# Minibinder design against a Corynebacterium acyl carrier protein

The target is an acyl carrier protein from Corynebacterium.

Target sequence: MLLLMTSIDSPDSGIERRTADLKTLAGILQDTTGVDASEITPDTNLVEDLHISSLSLIETTVRAEEALGVQLEDEHVLSFNTVGDFLDYVDGLRVLSAREKTGAQ

Starting binder sequence: SSEEKARLADRLMFLVRVIGDPELERNVRRFAENGDEEARREIERYIAEVEREGSEEERRILATARILLNMLAAAQ

In silico complex, binder last:
């Protein structure tokens, strides 16, 4: 019996997208915090490493929405600890958006 | 959507309050609540003046505010 495995993701596509999103977010964070984008990784702590203020985090959120084409809720963003938490949130939004759109043939 | 407009307007007002100019705050409120295009033009004029004469911090904040203004306008 052949099972159609529609759950086979495109892992390279997902990894490439996350890498591009990190580059985009790091550039925005460099602009809003002054920390060199090359030093920003998923493990970077927003408060402890970047000393990000609420103002700078909202500015980062606004710019990320424009650059990444996602809609970010302040309540979630204000709860993040790391850059990786931000990326995980974006990844989740993209998965949900893709599921809503993949019904088309 | 009404929820998206409210979220964009709240963020825009948050940034504008950091600037602290009551006239700018009034015009943002007029535009967000009523779609008042004259208020939008006044906000744009204010941002342009800050781009020329404002501090580095004011310029950064209002550059972000311009993004929100454009998103809010598109949501109207």
């Amino acid at each position: 019996m052949l099972l159609l495995m529609t759950s086979i993701d495109s892992p390279d596509s997902g990894i490439e997208r996350r890498t591009a999103d990190l580059k985009t977010l790091a550039g925005i964070l460099q602009d809003t915090t002054g920390v060199d984008a090359s030093e920003i990784t998923p493990d970077t702590n927003l408060v402890e490493d970047l000393h990000i203020s609420s103002l700078s985090l909202i500015e980062t959120t606004v710019r990320a929405e424009e650059a990444l084409g996602v809609q970010l809720e302040d309540e979630h963003v204000l709860s993040f600890n790391t850059v990786g938490d931000f990326l995980d949130y974006v990844d989740g939004l993209r998965v949900l958006s893709a599921r809503e759109k993949t019904g088309a043939q | 959507s009404s929820e998206e407009k409210a979220r964009l307007a709240d963020r825009l007002m948050f940034l504008v309050r950091v600037i602290g100019d009551p006239e700018l705050e009034r015009n943002v409120r007029r535009f967000a609540e009523n779609g008042d295009e004259e208020a939008r033009r006044e906000i744009e004029r204010y941002i342009a003046e800050v781009e020329r004469e404002g501090s580095e911090e004011e310029r950064r904040i209002l550059a972000t505010a311009r993004i929100l203004l454009n998103m809010l306008a598109a949501a109207q």

Binding was never measured; every structure and outcome below comes from a structure prediction model.

## Helix 4 and the start of helix 1

The first mutant combines A63P and T64V in the binder's helix 4. Ala63 only grazes the target's Arg63, while Thr64 hydrogen-bonds to the target's Glu59 and Arg63 and lies against Glu59 and Val62. For this pair, the model expects binding to fall sharply. No reliable complex emerges. Proline tends to break helices and valine lacks threonine's hydroxyl, so either could be responsible.

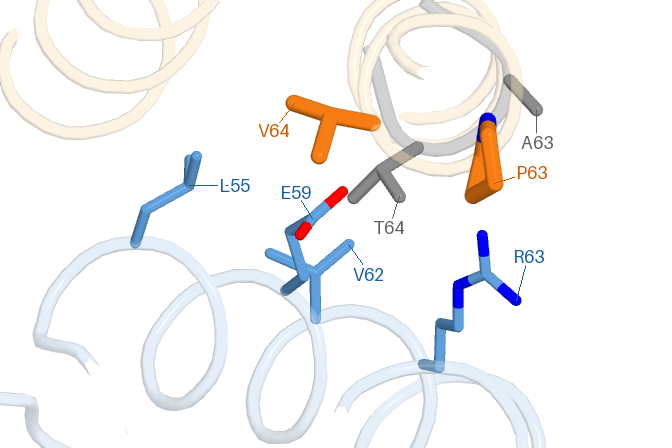
A63P and T64V overlaid on the earlier pose near the target's Leu55, Glu59, Val62 and Arg63, with old side chains gray, new ones orange and target residues blue. Here and below, any dashes link polar atoms that lie close in one sampled model; the description keeps to bonds found in a majority of the models.

E4Y and L68M come next. The binder's Glu4, in helix 1, brushes the target's Gln71, and its Leu68, in helix 4, rests on the target's Val62. Following these substitutions, the binder is predicted to bind much less tightly. The model cannot place it with confidence. Flexible methionine may fit Val62 less well, or tyrosine may be too bulky.

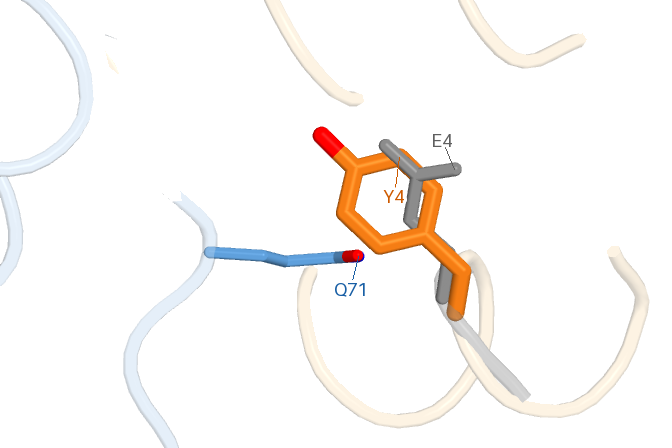
E4Y overlaid on the earlier pose beside the target's Gln71.

R11L replaces a helix 1 arginine that forms salt bridges with the target's Glu65 and Asp74 and hydrogen-bonds to the backbone of its Leu72. Versus the best design so far, still the starting one, this mutant is predicted to be a far weaker binder. Its placement is uncertain, probably because leucine can supply neither the charge nor the hydrogen bond.

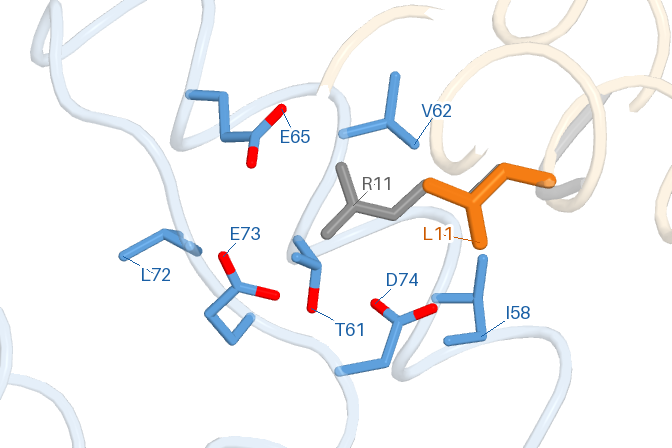
R11L overlaid on the earlier pose near the target's Glu65, Leu72 and Asp74.

## Around the target's Glu59, Val62 and Glu65

T64N alone alters the binder threonine that meets the target's Glu59, Val62 and Arg63. The model expects binding to drop steeply and finds no dependable pose. Asparagine can still form hydrogen bonds, so polarity alone seems insufficient; threonine's compact, branched shape may matter too.

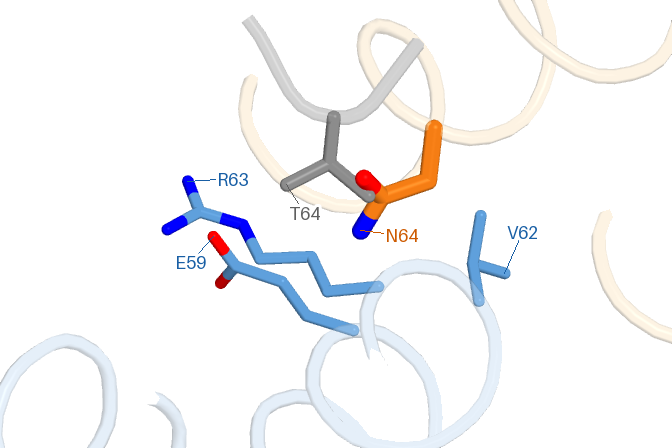
T64N with the target's Glu59, Val62 and Arg63.

R60V removes the helix 4 arginine that forms a salt bridge with the target's Glu59. Following this substitution, the binder is predicted to hold the target much less tightly. No convincing complex forms, which suggests that this acidic spot needs a positive partner.

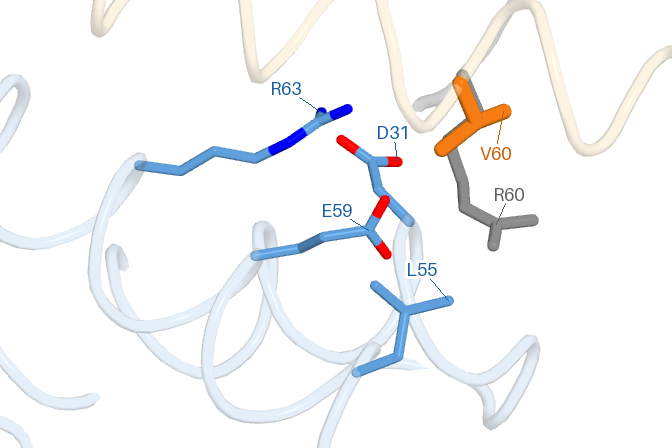
R60V near the target's Asp31, Leu55, Glu59 and Arg63.

R11H and R60N change both arginines together: the binder's Arg11, which meets the target's Glu65, Leu72 and Asp74, and its Arg60, which meets Glu59. This mutant is probably a much weaker binder, according to the model, and has no clear pose. Both replacements are polar but shorter and largely uncharged, so they are unlikely to preserve the salt bridges. Their effects cannot be separated.

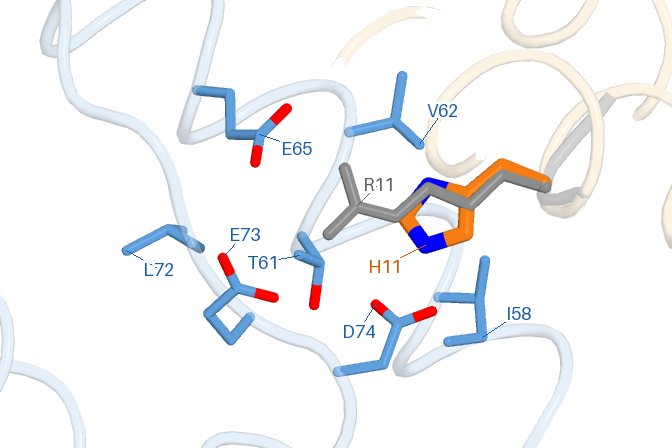
R11H overlaid on the earlier pose near the target's Glu65, Leu72 and Asp74.

M71V shortens a residue late in the binder's helix 4 that lies across the target's Glu65 and Glu66. The model expects binding to fall a long way and cannot settle on a pose. Valine may be too short to reach these glutamates, and it offers them no charge.

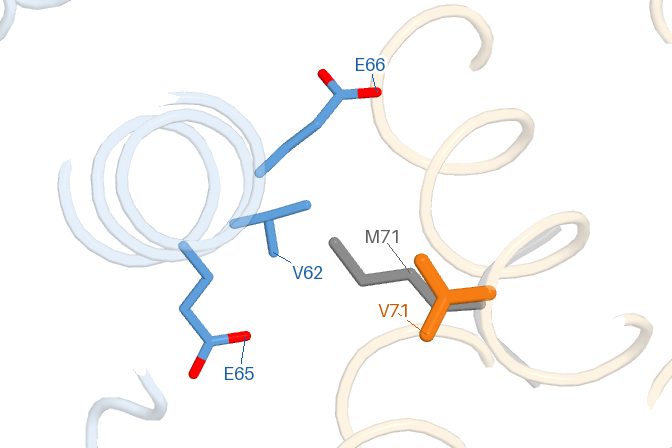
M71V overlaid on the earlier pose near the target's Val62, Glu65 and Glu66.

## The target's Leu55 and its 71–74 stretch

R7K and I61T affect both contacting helices. The binder's Arg7 leans on the target's Gln71, and its Ile61 on the target's Leu55. Following this pair, the binder is predicted to bind less tightly. Lys7 forms salt bridges with the target's Glu65 and Glu73 and a hydrogen bond to its Leu72 backbone. Thr61 hydrogen-bonds to the target's Glu59, while the binder's Thr64 stops doing so. Losing isoleucine's hydrophobic contact may outweigh these polar gains, though neither substitution is tested alone.

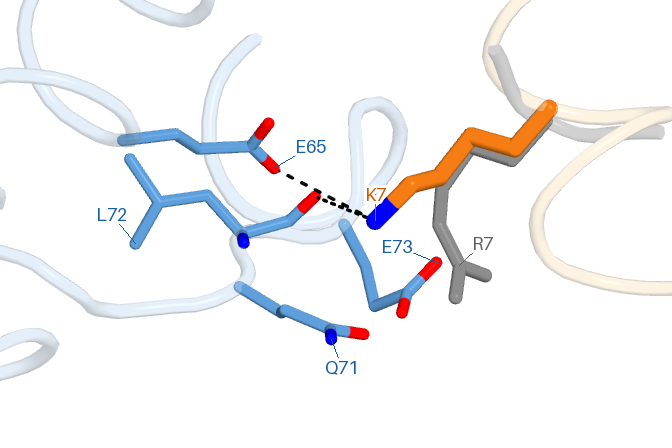
R7K with the target's Glu65, Gln71, Leu72 and Glu73.

R11A trims away the binder side chain that links the target's Glu65, Asp74 and Leu72 backbone. Versus the best design so far, the modelled mutant is a far weaker binder, without a trustworthy pose. Alanine is too small to clash, so the missing arginine interactions are the likely cause.

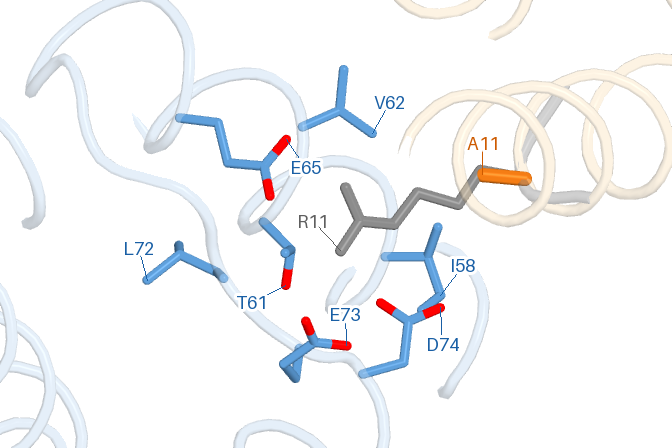
R11A overlaid on the earlier pose near the target's Glu65, Leu72 and Asp74.

A6E and V18A both lie in the binder's helix 1. Ala6 has no lasting contact with the target, and Val18 touches the target's Leu55. The model expects binding to hold about level. Glu6 stays out of the interface, Ala18 still reaches Leu55, and the binder's Leu15 joins it there, so a smaller side chain seems adequate at 18. The binder's Thr64 again loses its hydrogen bond to Glu59. Neither substitution is kept.

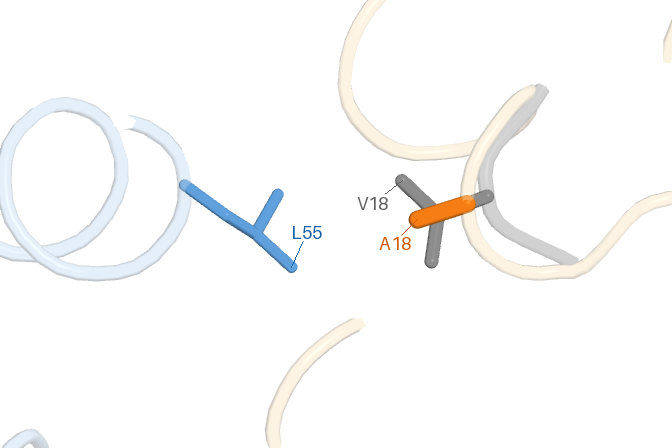
V18A beside the target's Leu55.

F14H changes the helix 1 ring that covers the target's Leu55 and Ile58. Following this substitution, the binder is predicted to bind far less tightly, and its position becomes uncertain. Histidine is smaller and more polar than phenylalanine, probably a poor match for two hydrophobic side chains.

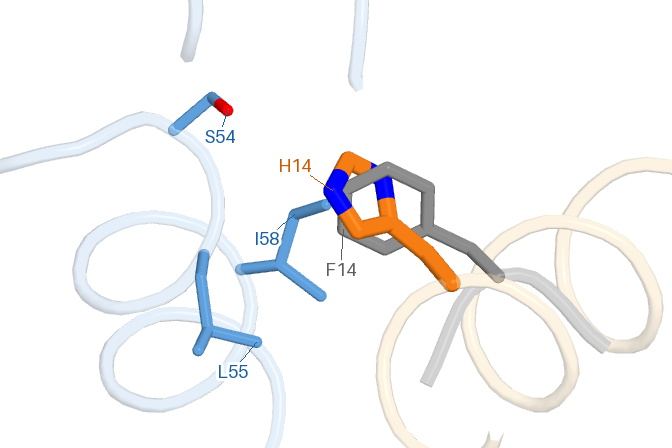
F14H with the target's Ser54, Leu55 and Ile58.

## The end of helix 4, and helix 3

M71R returns to the binder methionine lying on the target's Glu65 and Glu66. Versus the best design so far, this mutant is predicted to be the stronger binder. Arg71 forms a salt bridge with Glu65, although the binder's Thr64 gives up its hydrogen bond to the target's Glu59. Arginine retains a long reach and adds a complementary charge, which plausibly explains why it suits a position where valine does not. M71R is carried forward as the best design so far.

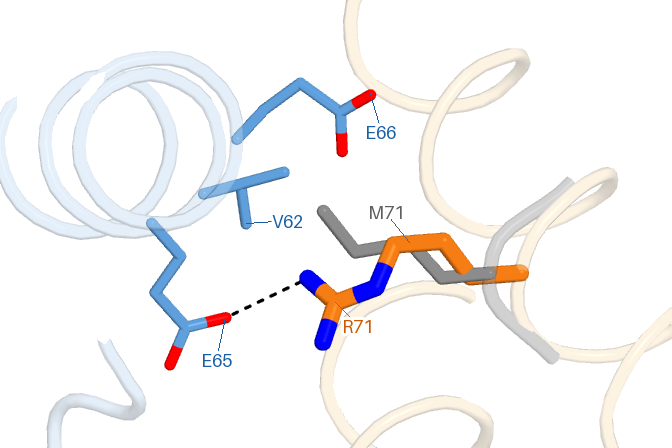
M71R with the target's Val62, Glu65 and Glu66.

E44L and E51A replace two glutamates in the binder's helix 3, neither in regular contact with the target. The model expects binding to stay about the same. The new residues make no steady contact either, so removing negative charge away from the interface appears to do little. The pair is not retained.

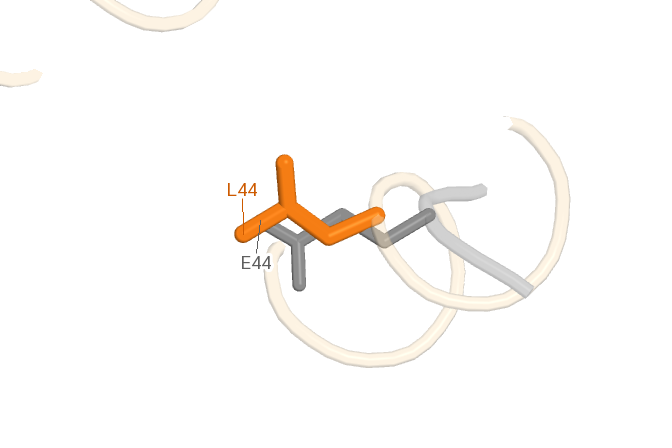
E44L, with no target residue near enough to be drawn.

## Across the central contacts

F14E and I61K put charges at two hydrophobic binder positions. In the best design so far, Phe14 contacts the target's Ser54, Leu55 and Ile58, and Ile61 contacts Leu55. Following this pair, the binder is predicted to bind much less tightly. Glu14 keeps only Ile58, while Lys61 and the binder's Leu15 touch Leu55. Neither new charge finds a salt bridge to the target, and burying them is probably costly, though their shares are unknown.

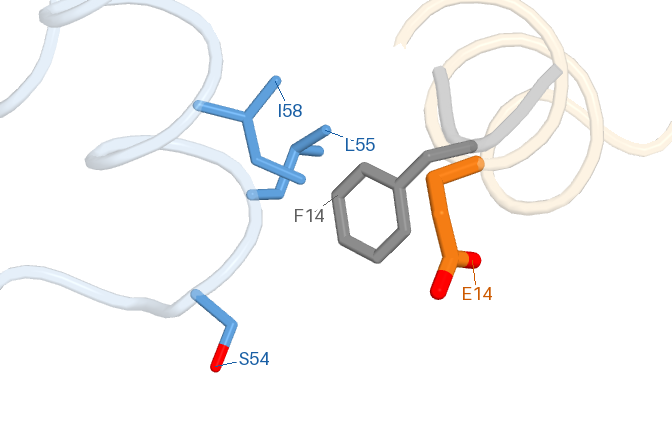
F14E with the target's Ser54, Leu55 and Ile58.

R11V revisits the binder arginine anchored to the target's Glu65, Asp74 and Leu72, now with Arg71 present. The model rates this mutant a far weaker binder. Val11 merely skims the target's Ile58, Val62 and Asp74, and the binder's Arg7 leaves Gln71. New hydrogen bonds from the binder's Arg60 and Thr64 to the target's Arg63 apparently cannot offset the lost salt bridges.

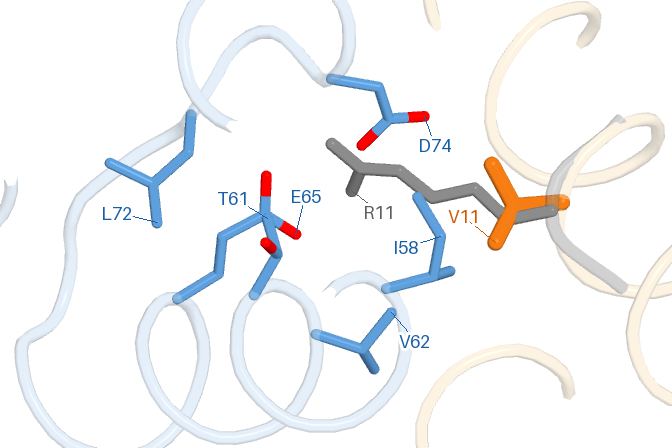
R11V near the target's Ile58, Val62, Glu65, Leu72 and Asp74.

T64L enlarges the binder residue that now sits against the target's Glu59 and Val62. The model expects binding to fall heavily and yields no credible complex. Like asparagine, leucine extends farther than threonine and may crowd this spot; it also has no hydroxyl.

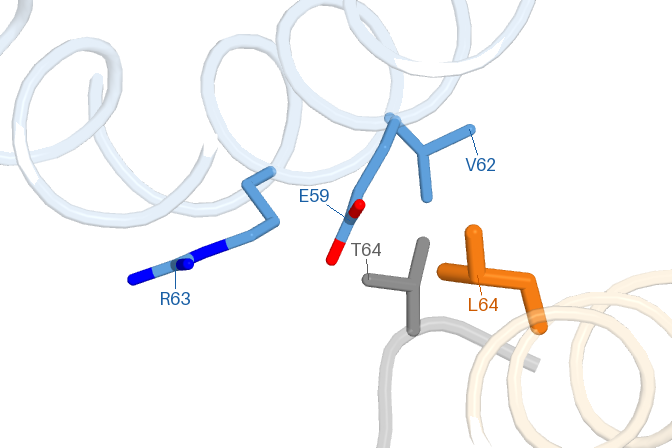
T64L with the target's Glu59, Val62 and Arg63.

## The interface margins and position 64

E4S shortens the binder glutamate that lightly touches the target's Gln71. Following this substitution, the binder is predicted to bind about as tightly as the best design so far. Ser4 makes no stable contact, and the binder's Arg7 also leaves Gln71, suggesting that this edge contributes little. The substitution is not kept.

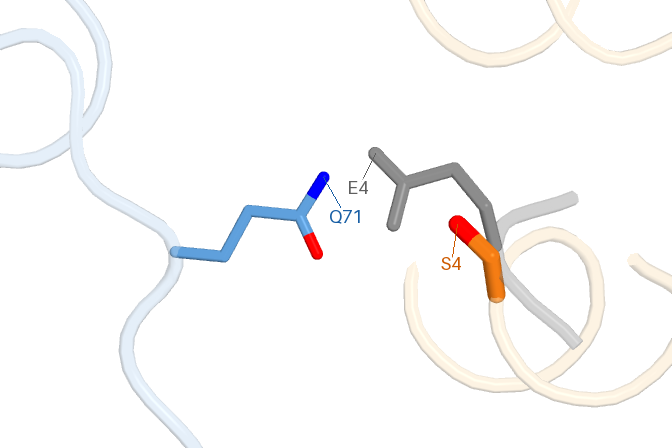
E4S beside the target's Gln71.

V18A appears again, this time with L69V. The binder's Val18 touches the target's Leu55, while its Leu69, in helix 4, has no steady target contact. Versus the best design so far, this mutant is probably the stronger binder in the model's estimate. Ala18 still meets Leu55, and Val69 stays off the target. The binder's Arg11 gains packing against the target's Asp74, and its Ile67 loses Glu66. These shifts do not clearly explain the gain, and since V18A was neutral in a different pairing, neither substitution can take the credit. Both are carried forward alongside M71R.

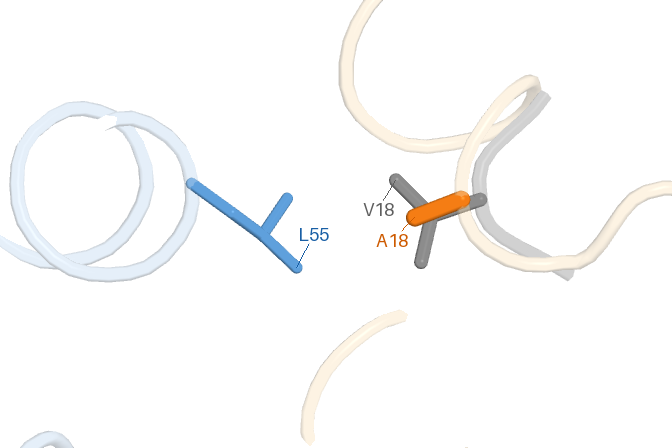
V18A next to the target's Leu55.

E4A and T64S shrink two binder side chains. Glu4 grazes the target's Gln71, and Thr64 here packs against the target's Glu59 and Val62 and hydrogen-bonds to its Arg63. The model expects binding to fall. Ala4 has no lasting contact; Ser64 keeps Glu59 and Arg63 but loses Val62. Because E4S was tolerated, threonine's missing methyl group is the likelier cause, although this mutant does not isolate it. Neither substitution is kept.

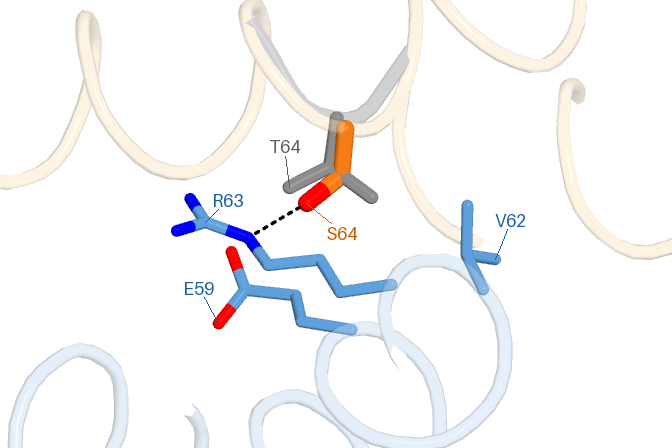
T64S with the target's Glu59, Val62 and Arg63.

## What the target wants

The best design overall carries V18A, L69V and M71R. It has a confidently modelled interface and is predicted to bind more tightly than the starting design.

Final binder sequence: SSEEKARLADRLMFLVRAIGDPELERNVRRFAENGDEEARREIERYIAEVEREGSEEERRILATARILVNRLAAAQ

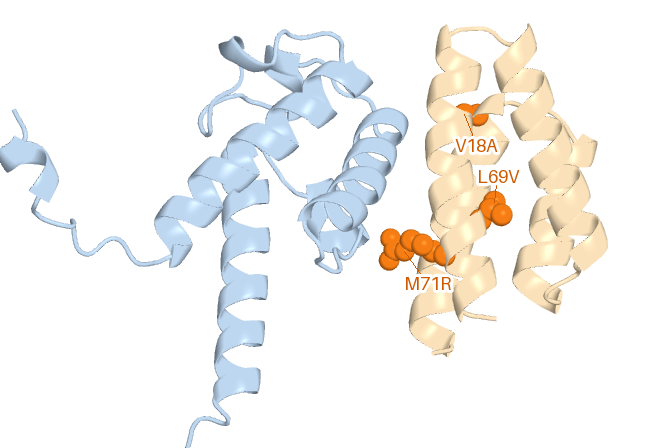
The final complex, with the target pale blue, the binder pale orange and side chains that differ from the start as orange spheres.

The predictions favor long, positively charged side chains facing the target's acidic residues. The binder's Arg11 bridges Glu65 and Asp74 and bonds to the Leu72 backbone, and every mutant replacing it fares far worse. Its Arg60 pairs with Glu59 and its Arg71 with Glu65. In the final design, its Arg7 also reaches Glu65 and the Leu72 backbone.

They also favor hydrophobic cover for the target's Leu55, Ile58 and Val62. The binder's Phe14 spans the first two, Ile61 and a small residue at 18 meet Leu55, and Ile67 and Leu68 meet Val62. At binder position 64, threonine seems to offer the best balance, with a compact shape, a methyl group for Val62 and a hydroxyl near Arg63. Binder positions 6, 44 and 51 appear tolerant, as does serine at 4.

The modelled results argue against uncharged replacements at binder positions 11 and 60, a short hydrophobic residue at 71, larger side chains at 64, and polar or charged residues at 14 and probably 61.